# Tuning a minibinder against a phage tail protein

The target was a phage tail protein from Betaproteobacteria.

Target sequence: MIKFNVKVDDSATRRALKNLQDNLQDKVLRQAINKVAEKARAEINRAIPEEFAVKASEVRNAINLRKARSGNLEAVIEIFGSARKRGRSLNLIHFLAAVRGLAVRGKRAKKKDLAALDQQIGFLIKKAGGLKHIEGAFIGNKGRTVFRRTGKGRLPIEPVQVIGFSQMFTSRRISKRVMAKINTEMPVEIGRALNLLMGRR

Starting binder sequence: MEFFLEIFTENNSGPVFFKISKDDLEKLIKELEDLDDEEAKALKKILSKGKHLFLPFIVTVTFTNEDGDDEATEKRLDVGIVLSKK

In silico complex, binder last:
Amino acid sequence: MIKFNVKVDDSATRRALKNLQDNLQDKVLRQAINKVAEKARAEINRAIPEEFAVKASEVRNAINLRKARSGNLEAVIEIFGSARKRGRSLNLIHFLAAVRGLAVRGKRAKKKDLAALDQQIGFLIKKAGGLKHIEGAFIGNKGRTVFRRTGKGRLPIEPVQVIGFSQMFTSRRISKRVMAKINTEMPVEIGRALNLLMGRR
Amino acid sequence: MEFFLEIFTENNSGPVFFKISKDDLEKLIKELEDLDDEEAKALKKILSKGKHLFLPFIVTVTFTNEDGDDEATEKRLDVGIVLSKK
């Protein structure tokens, strides 16, 4: 039974609403989420070095952003344990406190310089936690790795691994700060993208 | 006639208002891809009647590690875009 009504274009109405929804998703929300995700990544790059004594460049190099695409409003931030994007932890060498006039990371270190480092340095993991000294720890691998002896002799040795960047992010203080940034920026970026779509600046 | 665009997020207590002029509405409709004359007329008719048009979306920012074995942390946002005449 066919009924005619004033809305002869009911199918046109459904197509128009679908079209509006698809355009808002693609031109507004996808742009907005990607901007927010970039700001979230930047916030991680700031938050981690504020709490942990690590290089901001190493944090930045440990984070990948996969942007949202058409039809899927999900941005993915991958946070690796290290800047080399391997493993879940960092060697303690990444927390080396400054040493007077010695630069051993990434260089061939002299034997006497390594010994002086062991005697004159500590490790700063959390900035608030202060300088740490680990009994039996020593620097090897041309200044790139902190080891410790696990027995009475020179061997065996083990690398000293501590918290990595992905675990730092799960810290309540850092993760809550990043989530708050997302909450603050999402309405702003949606509004901005809507204005651009409507020709406003 | 003026329209207000209301944006809701799960964690936002109030909408963000944008005033939309008739000219801005026409620009919005022109920016819609593949909209034929019937569809454009239908959309203008809905909006000119002063009805609220609510379009819900789910937006997600996901945090994960290299192998996906660490707990994925997800920030899900329920987003409503409301076009309304005031």

All structures and binding effects here were predicted rather than measured, so experiments might tell a different story.

## Mutant 1

E33Q+E39A+F57R likely disfavored complex formation relative to the starting design. The mutant could not be placed reliably on the target. Binder Glu33 and Glu39 had formed salt bridges with target Lys27 and Arg15, while binder Phe57 had rested against target Gln21, Gln25, Leu29 and Leu73. Losing the charge pairs, or bringing arginine up against two leucines, may have been responsible.

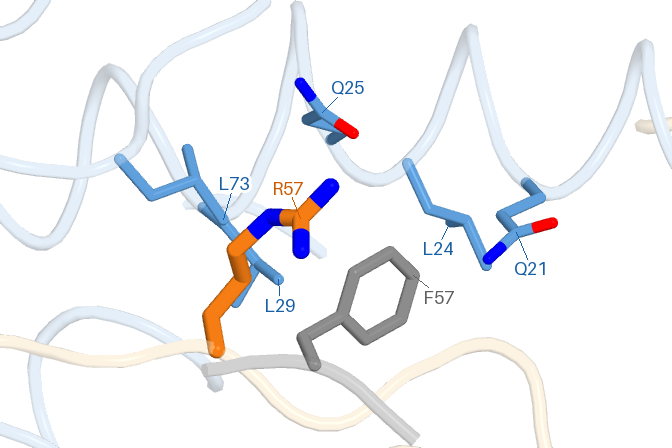
F57R overlaid on the earlier pose near target Gln21, Leu29 and Leu73, with the old side chain gray, the new one orange and target residues blue. Each close-up shows one of several predicted models, with close polar atoms joined by dashes; the description keeps to bonds found in a majority of the models.

## Mutant 2

As a variant of the starting design, D69E+L83E was predicted to be a far weaker binder, with no dependable binding mode. Binder Asp69 had made no lasting target contact, and binder Leu83 had only grazed target Leu20, so the contacts did not explain so large a loss.

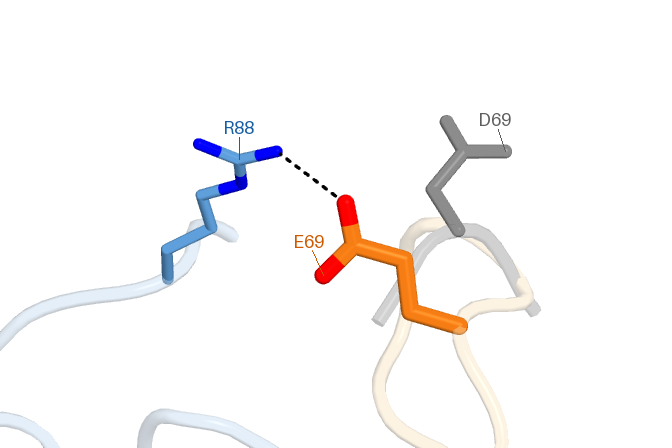
D69E shown with target Arg88.

## Mutant 3

With E31A+E39A+F63M, the target was expected to be held more weakly. Binder Phe63 had filled a hydrophobic pocket formed by target Ile44, Ile77, Phe169, Val178, Met179 and Ile182. Methionine reached only Ile77, Phe169 and Met179, suggesting a poorer fit than the broad ring. Binder Ala39 also gave up the salt bridge to target Arg15, so the cause may have been shared.

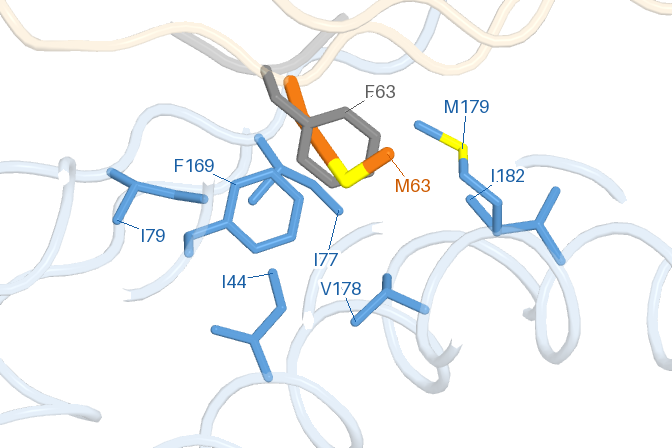
F63M among target residues including Ile44, Ile77, Phe169 and Met179.

## Mutant 4

For predicted binding, E33D+L35H+D36E was detrimental. This binder loop had lain along a target helix, with its two acids paired to target Lys27 and Arg15 and its leucine against target Ala16 and Asn19. The mutant gave no trustworthy complex. Both negative charges remained, so their altered reach or the more polar histidine may have mattered.

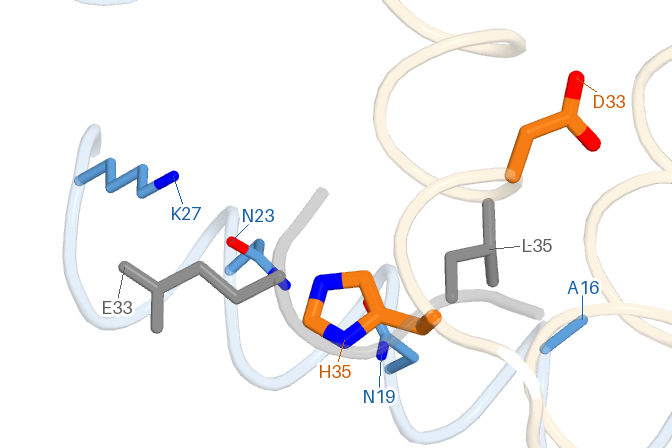
E33D+L35H overlaid on the earlier pose beside target Ala16, Asn19, Asn23 and Lys27.

## Mutant 5

K27R+L43K+L53Q was predicted to strongly disfavor complex formation, and its position on the target was uncertain. Binder Leu43, in the second helix, and Leu53, in the third strand, had covered target Leu20 and Leu17. Charged or polar replacements probably suited those oily partners poorly. Binder Lys27 had only brushed target Met198.

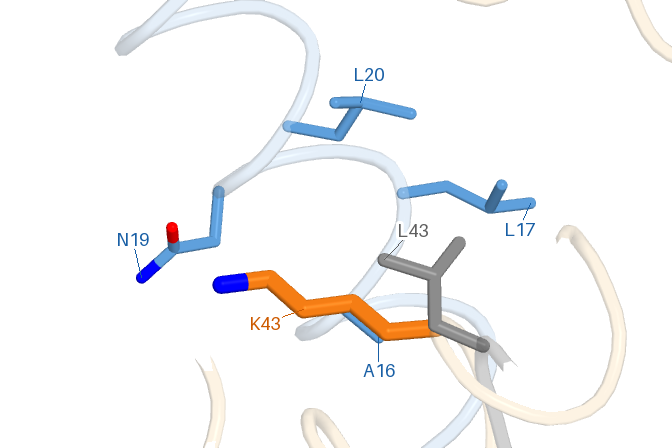
L43K overlaid on the earlier pose near target Ala16, Leu17, Asn19 and Leu20.

## Mutant 6

D24E+L55F+T60N was modelled as a stronger binder than the starting design and became the best design so far. In the binder's third strand, Leu55 had touched only target Leu20, whereas phenylalanine also reached target Gln21 and Leu24. Binder Glu24 kept the salt bridge to target Arg200, and binder Asn60 kept the backbone hydrogen bonds to target Leu73 and Ala75. The ring's wider coverage was a plausible cause, though it was not tested alone.

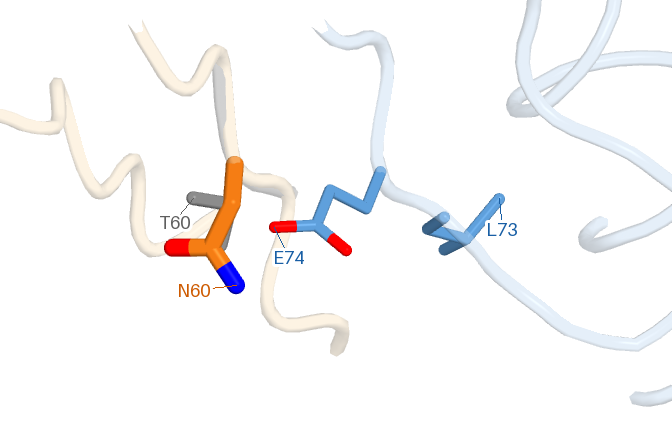
T60N beside target Leu73 and Glu74.

## Mutant 7

Had L53D+V59R been adopted, the predicted hold on the target would have been far weaker. Binder Leu53 had contacted target Leu17, and binder Val59 had sat among target Ile33, Leu73 and Met186. No reliable complex emerged, perhaps because burying charges against nonpolar side chains strips away their water without supplying a partner.

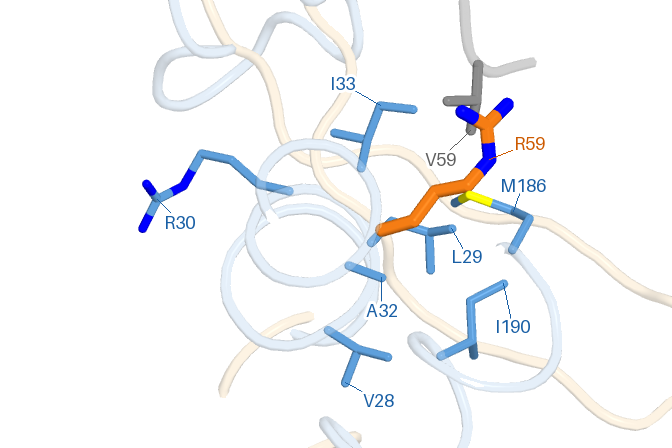
V59R overlaid on the earlier pose near target Leu29, Ile33 and Met186.

## Mutant 8

As far as computed binding went, I20R+V61T+K75R was highly detrimental. Binder Arg20 gained a hydrogen bond to target Asn195 but sat near the like charge of target Arg200. The more polar binder Thr61 lost valine's contacts with target Ile33 and Ile77, and binder Arg75 lost lysine's contact with target Ile182. Repulsion and thinner packing could both have contributed.

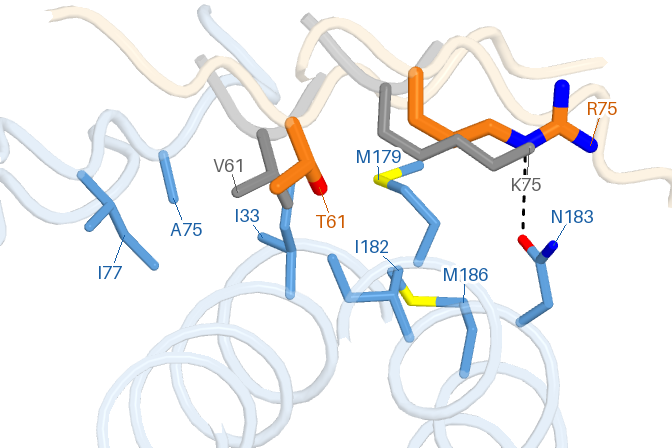
V61T+K75R with target Ile33, Ile77, Met179, Ile182 and Asn183.

## Mutant 9

L5F+N60T+E66Y likely favored complex formation, and this mutant became the best design so far. In the binder's first strand, Phe5 kept leucine's contact with target Leu194 and exchanged target Met198 for Leu24. Binder Tyr66 lay against target Phe80, as glutamate had, and added hydrogen bonds to target Glu78 and the backbone of Ile79. Either change could have helped. Restoring binder Thr60 left that position's contacts intact.

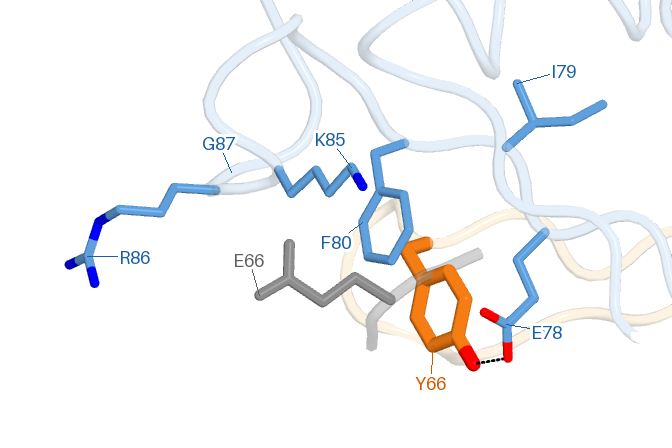
E66Y beside target Glu78, Ile79 and Phe80.

## Mutant 10

As a variant of the best design so far, E33A+Y66E was a stronger predicted binder and took its place. Binder Ala33 only skimmed the target, losing a backbone hydrogen bond to target Asn19, and the restored binder Glu66 kept only its contact with target Phe80. These local losses did not explain the gain. Contacts elsewhere may have contributed: binder Ile7 and Val16 reached target Pro187, and binder Thr9 hydrogen-bonded to target Asn183.

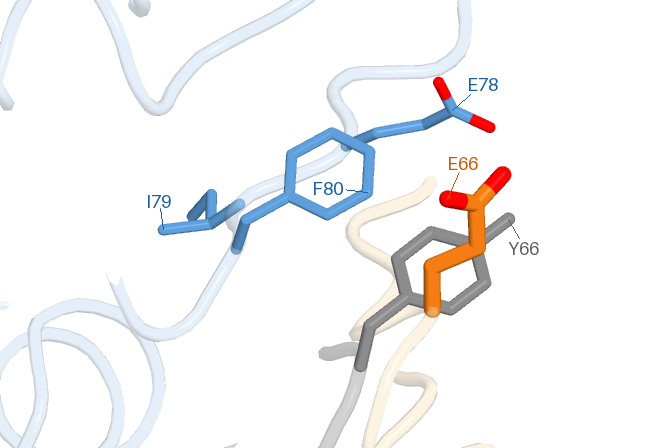
Y66E beside target Glu78, Ile79 and Phe80.

## Mutant 11

With I46H+F54H+E71D, the target was expected to be held about equally tightly, and the substitutions were not kept. In the binder's second helix, His46 met target Thr13 just as isoleucine had. Binder positions 54 and 71 had no persistent target contact before or after, which was consistent with the neutral result.

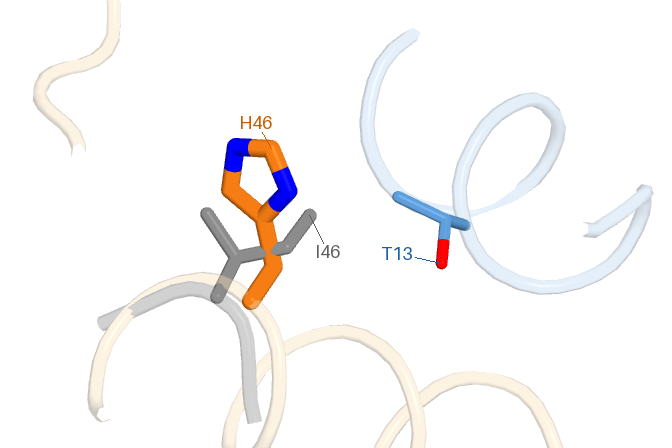
I46H next to target Thr13.

## Mutant 12

For modelled binding, L32E+A33L+T62W was severely detrimental. Binder Glu32 formed a salt bridge with target Lys27 and touched target Leu197, but abandoned leucine's packing against target Asn23 and Leu24. Binder Leu33 settled against target Leu20 and Asn23, and binder Trp62 preserved the strand pairing. Farther away, binder Ile7 and Thr9 lost target Pro187. The new contacts apparently did not repay the losses.

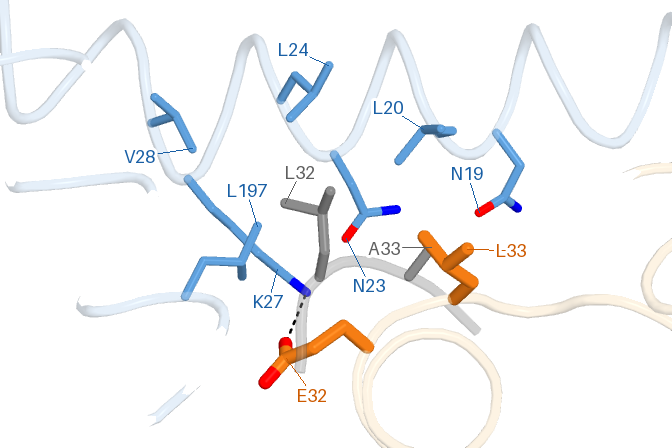
L32E+A33L with target Leu20, Asn23, Leu24, Lys27 and Leu197.

## Mutant 13

L53M+F54W+F55P likely disfavored complex formation. Binder Trp54 took over the patch of target Leu20, Gln21 and Leu24 that binder Phe55 had covered, while the proline hardly reached Gln21. Binder Met53 lost leucine's contact with target Leu17. Proline lacks a backbone hydrogen bond donor and fits strands poorly, so it may have distorted this stretch.

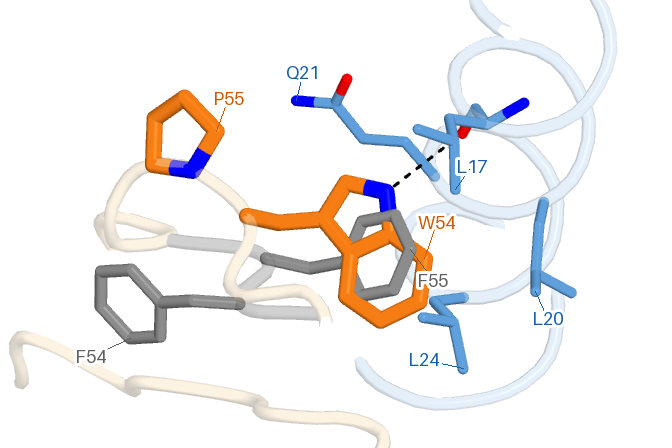
F54W+F55P near target Leu17, Leu20, Gln21 and Leu24, with the old binder overlaid on the new pose.

## Mutant 14

D34T+P56H+D67Y was predicted to be about as effective a binder as the best design so far, which stayed in place. Binder His56 added contacts with target Met1, and binder Tyr67 hydrogen-bonded to the backbone of target Gly87 while still touching target Arg88. Binder Thr34 remained peripheral. Losses elsewhere, including the salt bridge from binder Asp36 to target Arg15, may have offset the additions.

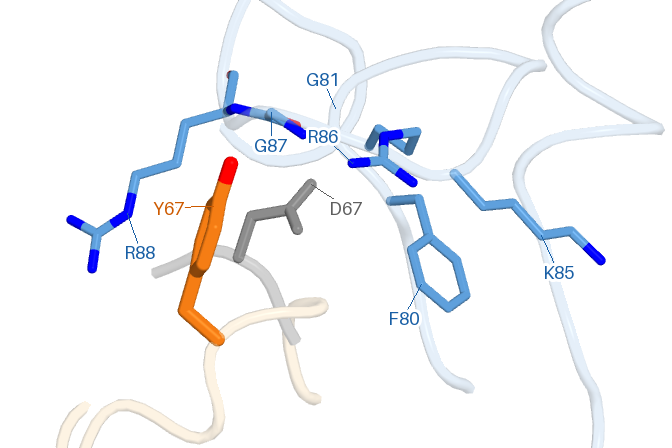
D67Y near target Phe80, Gly87 and Arg88.

## Mutant 15

Adopting I7V+F55L+F57L would have greatly loosened the predicted hold on the target. Binder Phe57 had spanned target Gln21, Leu24, Gln25, Leu29 and Leu73, but leucine there merely grazed target Ile33. Binder Leu55 shifted onto part of the vacated surface, leaving target Leu20 and Gln21, and binder Val7 fell short of target Leu194. All the replacements were hydrophobic, suggesting that size and shape mattered too.

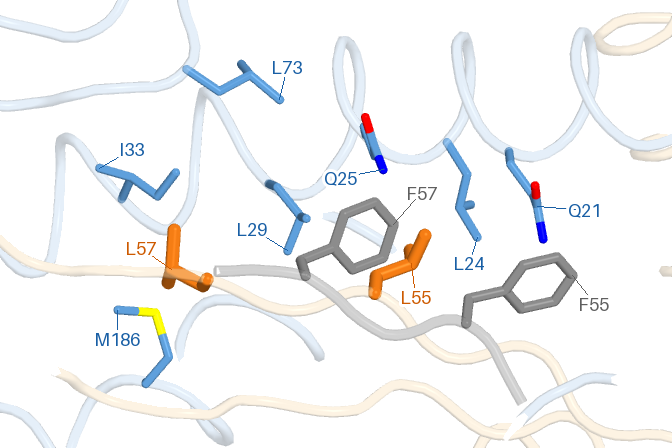
F55L+F57L near target Gln21, Leu24, Leu29 and Ile33, with the old binder overlaid on the new pose.

## Mutant 16

In terms of predicted binding, F5K+A33S+F63L was highly detrimental. Binder Lys5 lost the ring's contact with target Leu194, and binder Ser33 made no lasting contact. Binder Leu63 stayed in its pocket but missed target Ile44 and Val178. Binder Ile7 also came away from target Pro187, Ile190 and Leu194, so a loosened first strand and an underfilled pocket were both plausible causes.

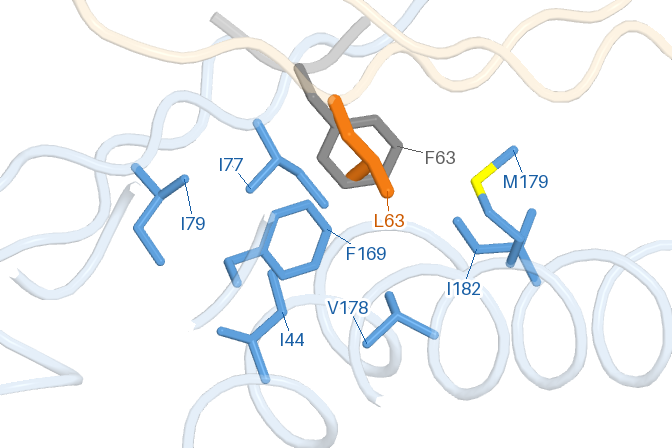
F63L among target Ile44, Ile77, Phe169, Val178 and Ile182.

## Mutant 17

T9K+F63M was computed to strongly disfavor complex formation. Methionine at binder position 63 again failed to reach target Ile44, Val178 and Ile182. Binder Lys9 lost threonine's hydrogen bond to target Asn183 and its contact with target Pro187. The drop was larger than in mutant 3, possibly reflecting T9K or the different parent design.

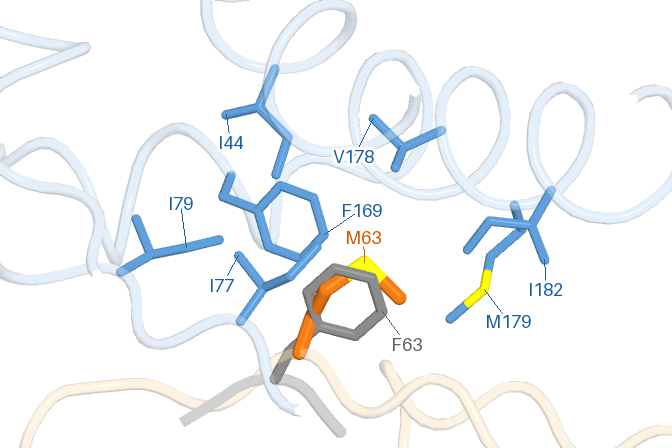
F63M with target Ile44, Phe169, Val178, Met179 and Ile182.

## Mutant 18

As a variant of the best design so far, L32Y+V61L+G68M was a weaker predicted binder and was not kept. Binder Tyr32 touched target Leu197 instead of packing against target Asn23, Leu24 and Lys27. Binder Leu61 added target Ala37 and Ala75, and binder Met68 reached target Ser166. These gains may have been outweighed by the change at position 32 and by lost contacts with target Asn183 and Pro187.

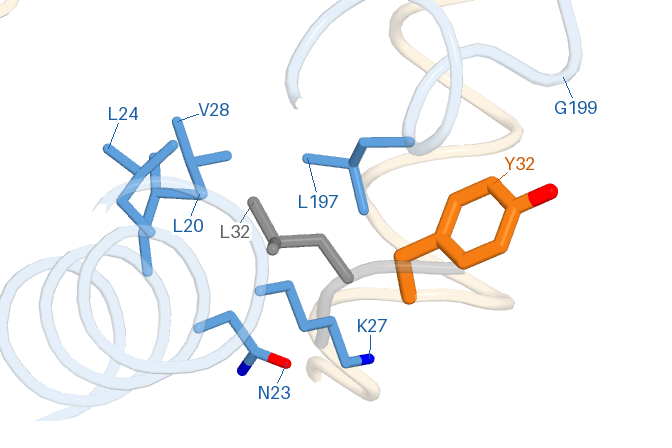
L32Y near target Asn23, Leu24, Lys27 and Leu197.

## The final design

Mutant 10 was the best design overall, with a confidently modelled interface and far better predicted binding than the start. Its net substitutions were L5F+D24E+E33A+L55F, since positions 60 and 66 had returned to their original residues.

Final binder sequence: MEFFFEIFTENNSGPVFFKISKDELEKLIKELADLDDEEAKALKKILSKGKHLFFPFIVTVTFTNEDGDDEATEKRLDVGIVLSKK

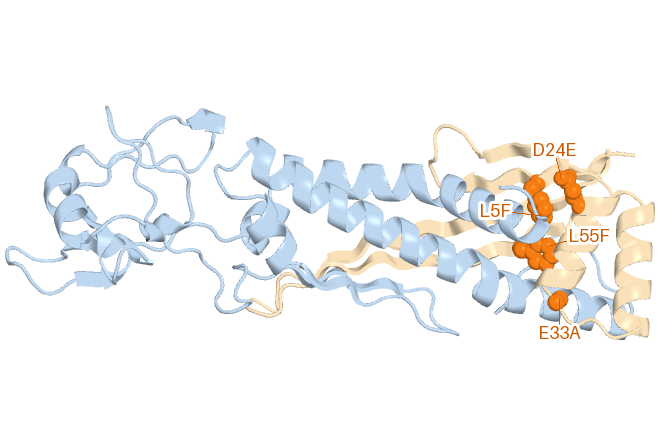
The final complex, with the target pale blue, the binder pale orange and the side chains of L5F+D24E+E33A+L55F as orange spheres.

## What this target wants from a binder

The predictions favored broad hydrophobic coverage alongside a paired strand, although substitutions always came in groups, so individual preferences remained inferences. Binder Thr60, Thr62 and Thr64 made backbone hydrogen bonds with target Leu73, Ala75, Ile77 and Ile79. Beside them, binder Phe63 filled the pocket around target Ile44 and Phe169, and every mutant replacing it fared worse.

Large aromatic rings were also favored at binder positions 55 and 57, over the target surface from Leu20 to Leu29. Leucine suited binder positions 32, 43 and 53, and valine suited 59 and 61. Against the target's last helix, the favored design placed nonpolar residues at binder positions 5, 7 and 20 and a small hydrogen-bonding threonine at 9. Its acids at 24, 36, 38 and 39 paired with target Arg200 or Arg15. Binder positions 46, 56, 60, 66 and 67 tolerated the alternatives tried.

The predictions argued against putting charged or polar side chains on the hydrophobic patches, shrinking the aromatic anchors, inserting proline at binder position 55, or placing a positive charge near target Arg200. They favored preserving the central packing over collecting extra contacts at the rim.